# Shaping a minibinder against a GrpB family protein

The binder covers a mostly helical surface of its target, a GrpB family protein, where alanines and leucines lie among aromatic and charged side chains.

Target sequence: MEVSQSLRALLGDAVYAVDHVGSTAVPGLAAKPVIDVDVTLCSRKRIEAACRCMADAGYDARGNRYEDDMWAFLSSGEPACRVYLCPPENETHRRRVVFRDRLRQDGALRAAYGALKLRLSAQLPLDGDAYTAAKRSFIEAAIGISTPSGR

Starting binder: MSEEERESEELFREIAKEIMRGVFGGKDAKEKLEFLYRMYEEVDEDKVLSDEYKKFLKETIKDMIKAIKEAMQ

Here is the predicted structure of the unmutated complex.
């Protein structure tokens, strides 16, 4: 994928791995036009410099909002891109990869999750606060669902 | 936010977690569907959820059931 090549060129030898994650990484799953990419750095010590490189390249730095060592960066290109920088062996990153792989392998899971995503993306008549809470609850559940066993 | 609203939101969060665990963990489509039917009944009979949260969950569960059935055809 072209964004992976660009990130490797930008961050150089700080990159251990680049993983396409999220819905656009799952064939047959309804997807927003936003590419999600996780970049695993070779060590935690590389995080600060890598974050500066991303910002200098024009990415909108969103920080480590959830205190899970996932530093978010947004690009407004087409397609839009969300890039997460993380240290090696990051648990949130591991869960994102496991969830992607399970969606690739399990058609029933993929179908159920696709239905959830469509409902969450619909701007139906819910109170804005209630909608936000509902969306947050399901996203947090999805992020926390993976286990180390059997992957 | 009132105490009732807080309790309803906390229960909603736990139910969302249970739904995702059941869909993720079920061995096959049949187990996922059986789990979702049970969750639907549980939500329908619940007394703590706000009406808005209850409706959202029931519709979400129904959407998931329909999607799984269609994927199995």
């Amino acid at each position: 994928m072209e964004v992976s090549q660009s990130l490797r060129a930008l961050l150089g030898d700080a990159v251990y791995a680049v993983d396409h994650v999220g819905s656009t990484a799952v064939p047959g799953l309804a997807a927003k036009p936003v590419i999600d990419v996780d970049v695993t750095l070779c060590s935690r010590k590389r995080i600060e410099a890598a974050c500066r490189c991303m910002a200098d390249a024009g990415y909108d730095a969103r920080g480590n909002r959830y205190e899970d060592d996932m530093w978010a960066f947004l690009s407004s290109g087409e397609p839009a891109c969300r890039v997460y920088l993380c240290p090696p062996e990051n648990e949130t990153h591991r869960r994102r990869v496991v969830f992607r792989d399970r969606l690739r392998q399990d058609g029933a899971l993929r179908a159920a999750y696709g239905a959830l995503k469509l409902r969450l993306s619909a701007q139906l008549p819910l109170d804005g606060d209630a909608y936000t809470a509902a969306k947050r609850s399901f996203i947090e559940a999805a992020i926390g669902i993976s286990t180390p066993s059997g992957r | 936010m009132s105490e009732e609203e807080r309790e309803s939101e906390e229960l909603f969060r736990e139910i969302a977690k249970e739904i995702m665990r059941g869909v993720f963990g079920g061995k096959d489509a049949k187990e996922k569907l059986e789990f979702l039917y049970r969750m639907y009944e549980e939500v329908d009979e619940d007394k703590v959820l706000s009406d808005e949260y209850k409706k959202f969950l029931k519709e979400t569960i129904k959407d998931m059931i329909k999607a799984i059935k269609e994927a199995m055809q």

Every structure and binding effect here is inferred by computation rather than observed. Each round swaps binder residues in the baseline, the best design so far. The binder has three helices and 73 residues, so higher residue numbers always belong to the target.

## Round 1

Binder Phe24 rests against target Phe99, Arg102, Leu109 and Ile145, while Lys32 forms a salt bridge with Asp106. Can you order Phe24 to Trp with Lys32 to Gly without worrying about losing binding?

No, predicted binding drops sharply, and no reliable pose emerges. Tryptophan may crowd the site, or glycine may cost both the salt bridge and helix stability.

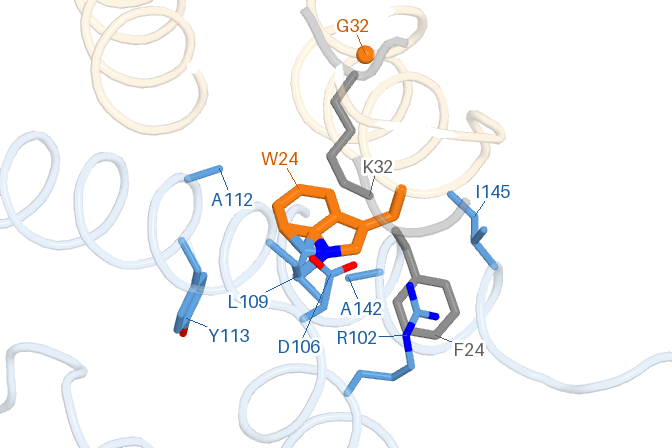
Phe24 to Trp and Lys32 to Gly, old side chains gray and new orange, with target residues including Arg102 and Asp106 in blue. Dashes in these pictures mark polar contacts in a single prediction; the description keeps to bonds found in a majority of the models.

## Round 2

Binder Met64, on helix 3, touches target Ala112 and Leu116. Would you expect Met64 to Leu to destabilise the complex?

Yes, the model destabilises it greatly. Leucine keeps Ala112 but loses Leu116, and helix 1 sheds some packing. The branched side chain probably lacks methionine's reach.

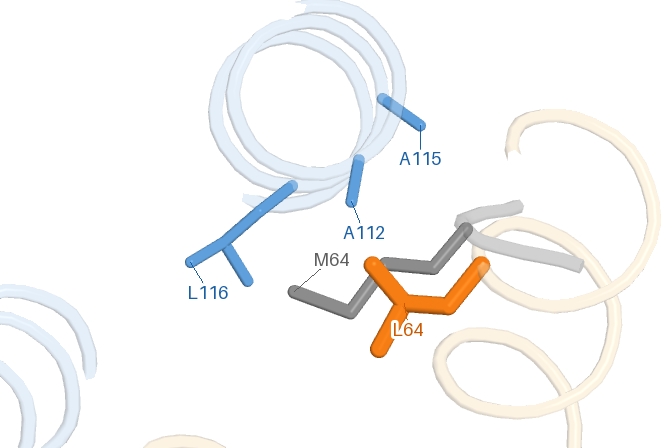
Met64 to Leu beside target Ala112, Ala115 and Leu116.

## Round 3

Binder Ala29, on helix 2, grazes target Ala108, and Asp51 has no lasting contact. What are Ala29 to Pro and Asp51 to Pro likely to do to binding?

Little, by prediction, so the baseline stays. Pro29 settles against Ala108 and Pro51 remains unengaged, suggesting peripheral positions.

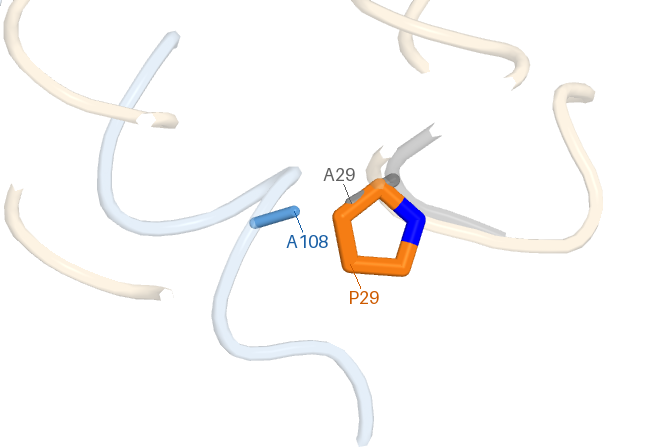
Ala29 to Pro beside target Ala108.

## Round 4

Binder Phe24 adds a backbone hydrogen bond with target Arg102 to its ring contacts, and Ile68 touches Ala108 and Ala112. How would you characterise the impact of Phe24 to Asn with Ile68 to Val?

The bound state is predicted to be about as stable, and neither swap is kept. Asn24 retains the backbone bond and Leu109, adding another hydrogen bond to Arg102, while Val68 keeps Ala112. The ring appears dispensable.

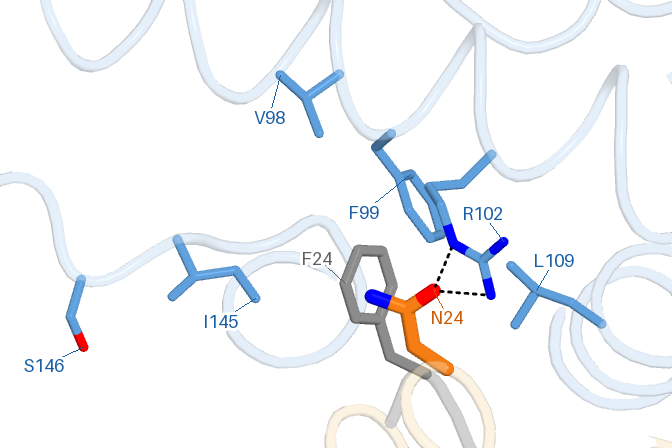
Phe24 to Asn among target Phe99, Arg102, Leu109 and Ile145.

## Round 5

Binder Met64 still spans target Ala112 and Leu116. Can you safely order Met64 to Asp?

No, computed binding falls steeply, with no dependable pose. Burying a charge against this nonpolar patch is probably costly.

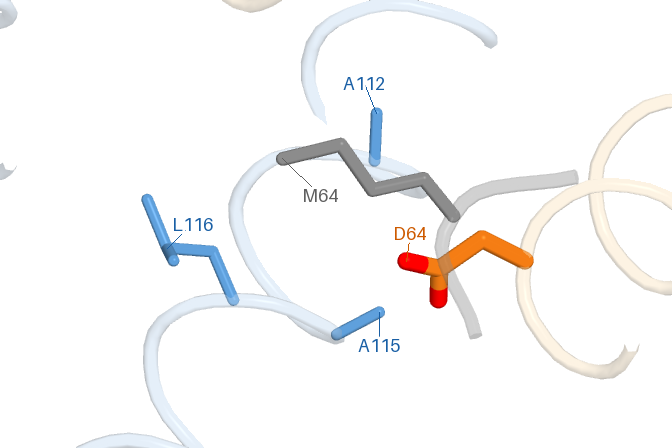
Met64 to Asp, laid onto the earlier pose, near target Ala112 and Leu116.

## Round 6

Binder Arg21 and Ala29 only brush target Ile145 and Ala108, respectively. Would Arg21 to Phe with Ala29 to Val destabilise the complex?

No, predicted stability holds, and the baseline is unchanged. Phe21 leans on Ile145 while Val29 remains marginal. Losing binder Phe12's contact with Phe138 may offset the gain.

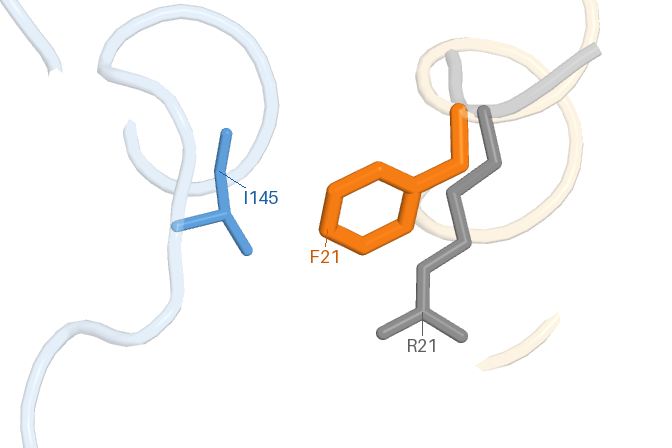
Arg21 to Phe beside target Ile145.

## Round 7

Binder Phe24 occupies the patch around target Leu109, and Glu52 lies against Leu126. What might Phe24 to Ala with Glu52 to Lys do to binding?

They are predicted to enhance it, and both join the baseline. Ala24 keeps Leu109 and the backbone bond to Arg102, while Lys52 forms a salt bridge with Asp127. Charge pairing plausibly helps, though neither swap is tested alone.

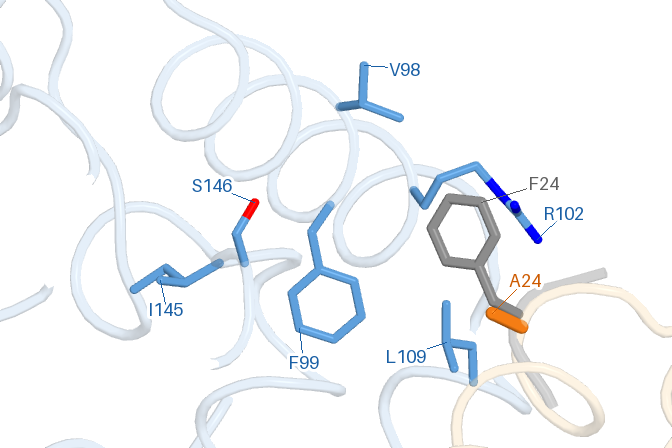
Phe24 to Ala among target Phe99, Arg102, Leu109 and Ile145.

## Round 8

Binder Ala16, on helix 1, touches target Phe138. How does Ala16 to Phe affect the bound state?

The modelled bound state is stabilised, and the swap is kept. The ring reaches Leu116 and Ala134, probably filling space that alanine leaves empty. The pose shifts, moving binder Ala24 from Leu109 to Ala141 and Ala142.

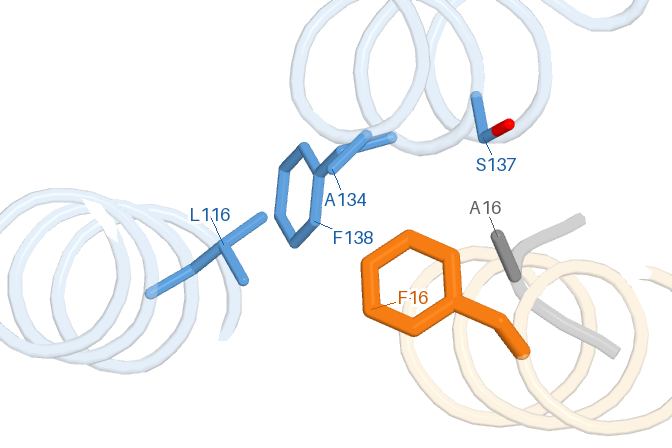
Ala16 to Phe among target Leu116, Ala134, Ser137 and Phe138.

## Round 9

Binder Glu59 lies along target Arg119 and pairs with its charge. Can you order Glu59 to Pro without losing binding?

Yes, binding is expected to hold steady, though the swap is not adopted. Proline still touches Arg119, so this salt bridge seems optional.

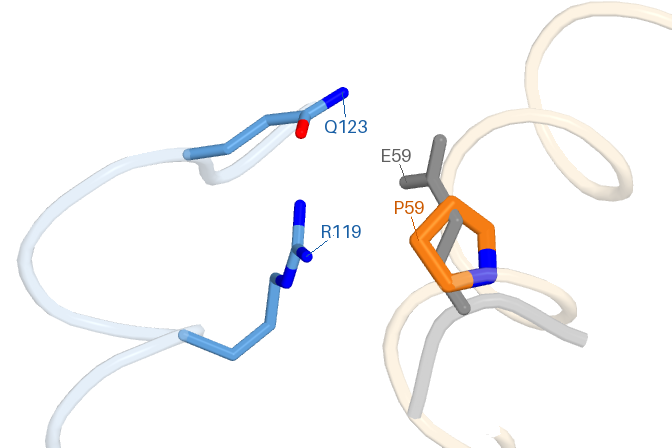
Glu59 to Pro near target Arg119 and Gln123.

## Round 10

Binder Glu59 pairs with target Arg119, and Ile68 now rests on Ala112. Would you expect Glu59 to Tyr with Ile68 to Leu to destabilise the complex?

No, computed stability is similar, and the baseline stands. Tyr59 lies against Arg119 and Leu68 moves to Ala108, apparently an even trade.

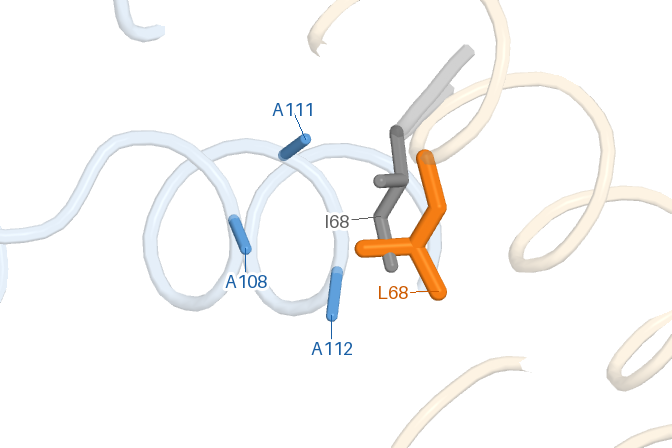
Ile68 to Leu near target Ala108, Ala111 and Ala112.

## Round 11

Binder Val23, on helix 1, contacts target Phe138. What's Val23 to Ile likely to do to binding?

Diminish it, according to the prediction. Ile23 meets Ala112 instead, and binder Ile68 loses its contact there. The extra carbon may disturb a close fit.

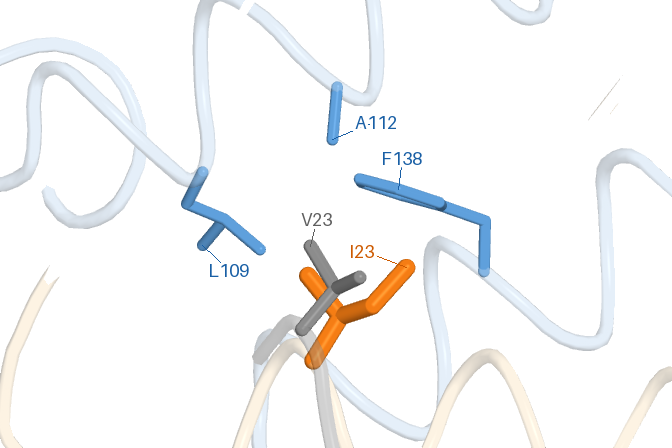
Val23 to Ile among target Leu109, Ala112 and Phe138.

## Round 12

Binder Thr60, on helix 3, just reaches target Arg119. How would you characterise the impact of Thr60 to Trp?

The modelled bound state is strongly destabilised. Trp60 presses on Leu116 and Arg119, while binder Met64 loses Leu116, as position 64 does in round 2. The ring may displace a more valuable contact.

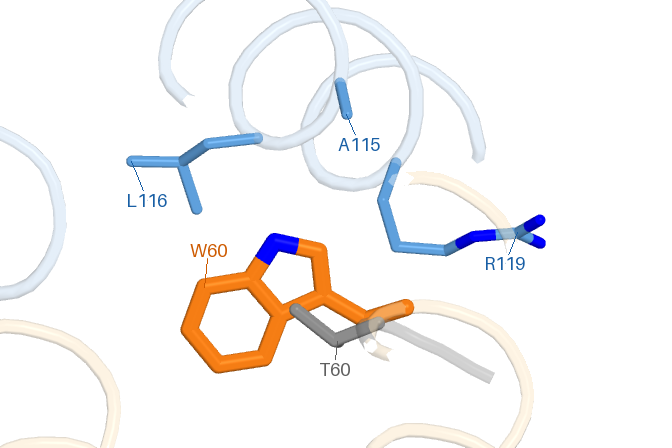
Thr60 to Trp beside target Ala115, Leu116 and Arg119.

## Round 13

Binder Phe16 touches target Leu116 and Ala134, and Ile68 touches Ala112. Can you order Phe16 to Tyr with Ile68 to Val without worry?

Yes, predicted binding holds, but neither is carried forward. Tyr16 meets Ala130 and Ala134, while Val68 only skims the surface. New contacts from binder Phe12 and Lys52 to Pro125 may compensate.

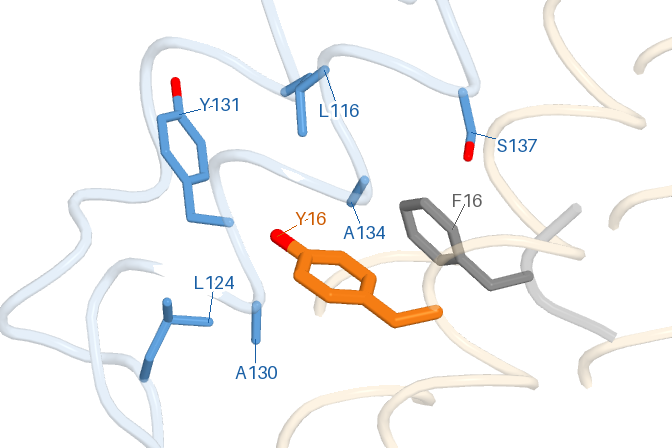
Phe16 to Tyr among target Leu116, Ala130, Tyr131 and Ala134.

## Round 14

Binder Phe16 spans target Leu116 and Ala134, and Asp63 forms a salt bridge with Arg119. Would Phe16 to Met with Asp63 to Glu destabilise the complex?

No, modelled stability is about level, leaving the baseline in place. Met16 makes only faint contact, and Glu63 touches Arg119 without the bridge. Binder Thr60 gains a hydrogen bond to Arg119, but the contacts do not fully explain this tolerance.

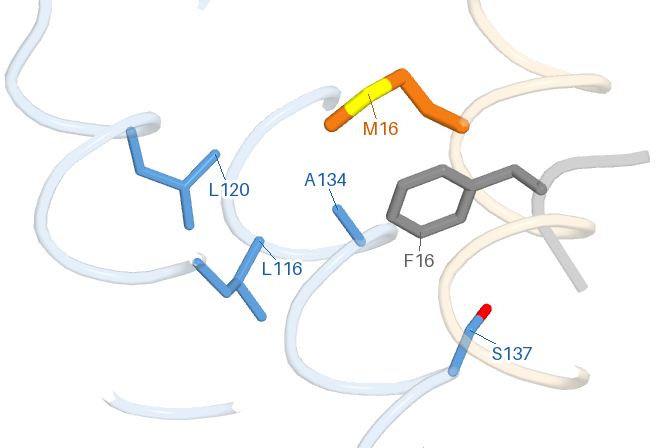
Phe16 to Met among target Leu116, Leu120 and Ala134.

## Round 15

Binder Ala24 sits against target Ala141 and Ala142. What's Ala24 to Leu likely to do to binding?

It is predicted to diminish it severely, and no convincing pose results. Although phenylalanine fits here at the start, the shifted pose probably leaves room only for a small side chain.

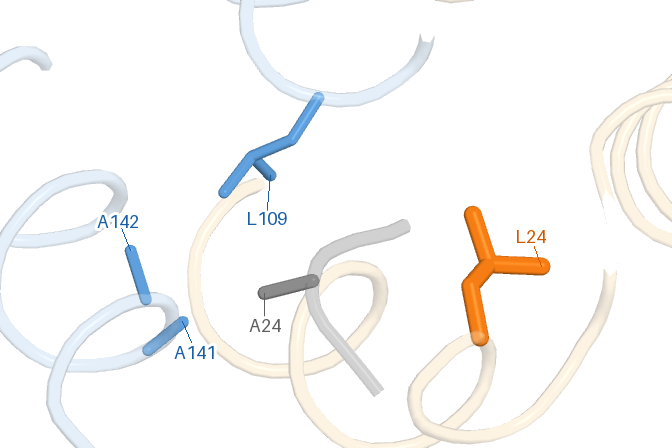
Ala24 to Leu, laid onto the earlier pose, near target Leu109, Ala141 and Ala142.

## Round 16

Binder Glu9 has no steady partner, and Ala71, near the end of helix 3, grazes target Gly107 and Ala111. How do Glu9 to Arg and Ala71 to Asp affect the bound state?

It is computed to be stabilised, and both enter the baseline. Asp71 meets Gly107 and hydrogen-bonds to the backbone of Ala108, perhaps capping that target helix. Arg9 only brushes Asp127, while binder Phe16 and Phe56 gain Tyr131. Either swap could contribute.

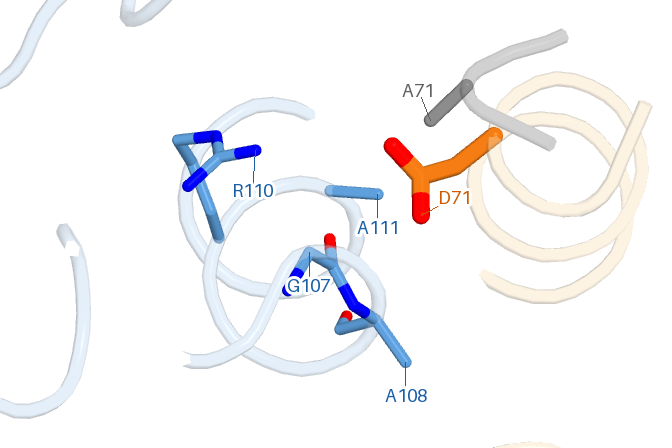
Ala71 to Asp near target Gly107, Ala108, Arg110 and Ala111.

## Round 17

Binder Glu59 bridges to target Arg119, and Ala67 touches Ala111. Can you order Glu59 to Val with Ala67 to Gln and keep binding?

Yes, binding is expected to stay similar, so the baseline remains. Val59 still touches Arg119, and Gln67 extends across Ala111 and Ala115. Both positions seem accommodating.

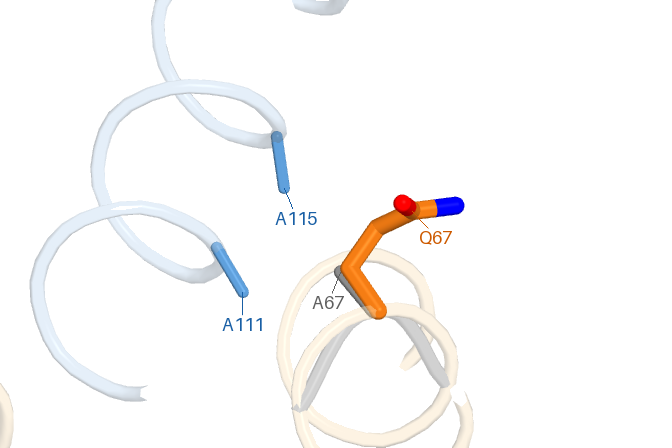
Ala67 to Gln beside target Ala111 and Ala115.

## Round 18

Binder Phe16 now nestles among target Leu116, Ala130, Tyr131 and Ala134, while Ile68 holds Ala112. Would you expect Phe16 to Tyr with Ile68 to Thr to destabilise the complex?

Yes, the predicted loss is large. The pose shifts, Tyr16 meets Ala134 and Ser137, Thr68 disengages, and binder Arg13 loses its salt bridge with Asp127. Hydroxyl groups may suit these sites poorly, but tyrosine is tolerated in round 13, so threonine or the changed baseline may matter more.

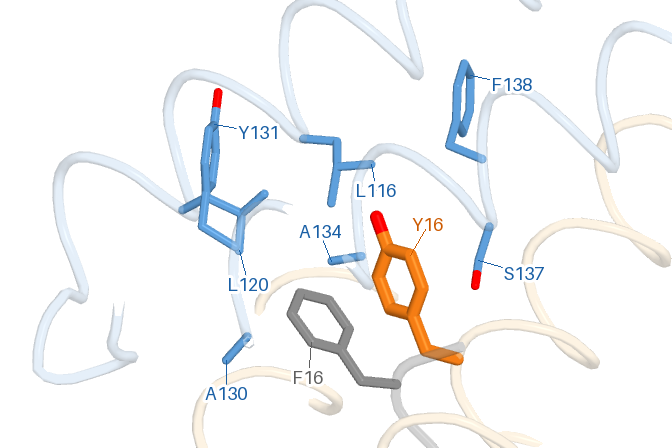
Phe16 to Tyr among target Leu116, Tyr131, Ala134 and Ser137.

## What this target wants from a binder

The best design comes from round 16 and is predicted to bind far better than the start. It carries Glu9 to Arg, Ala16 to Phe, Phe24 to Ala, Glu52 to Lys and Ala71 to Asp.

Final binder: MSEEERESRELFREIFKEIMRGVAGGKDAKEKLEFLYRMYEEVDEDKVLSDKYKKFLKETIKDMIKAIKEDMQ

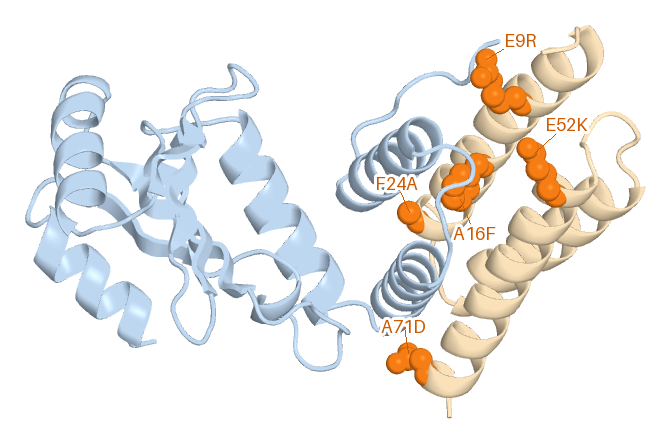
The final complex, target pale blue and binder pale orange, with side chains changed from the start as orange spheres.

The predictions favor a nonpolar core, with binder Phe16, Met20 and Met64 around target Leu116, and Phe56 against Leu120 and Tyr131. In this pose they prefer compact Val23 and Ala24 beside target Phe138, and accept isoleucine, leucine or valine at binder position 68.

At the rim, the favored design pairs binder Arg13 with target Asp127, sets Glu59 and Asp63 against Arg119, and bonds Asp71 to the backbone of Ala108. Either bridge to Arg119 appears individually expendable.

The predictions argue against shortening or charging binder Met64, placing a bulky ring at 60, enlarging 23 or 24, or making 16 and 68 more polar together.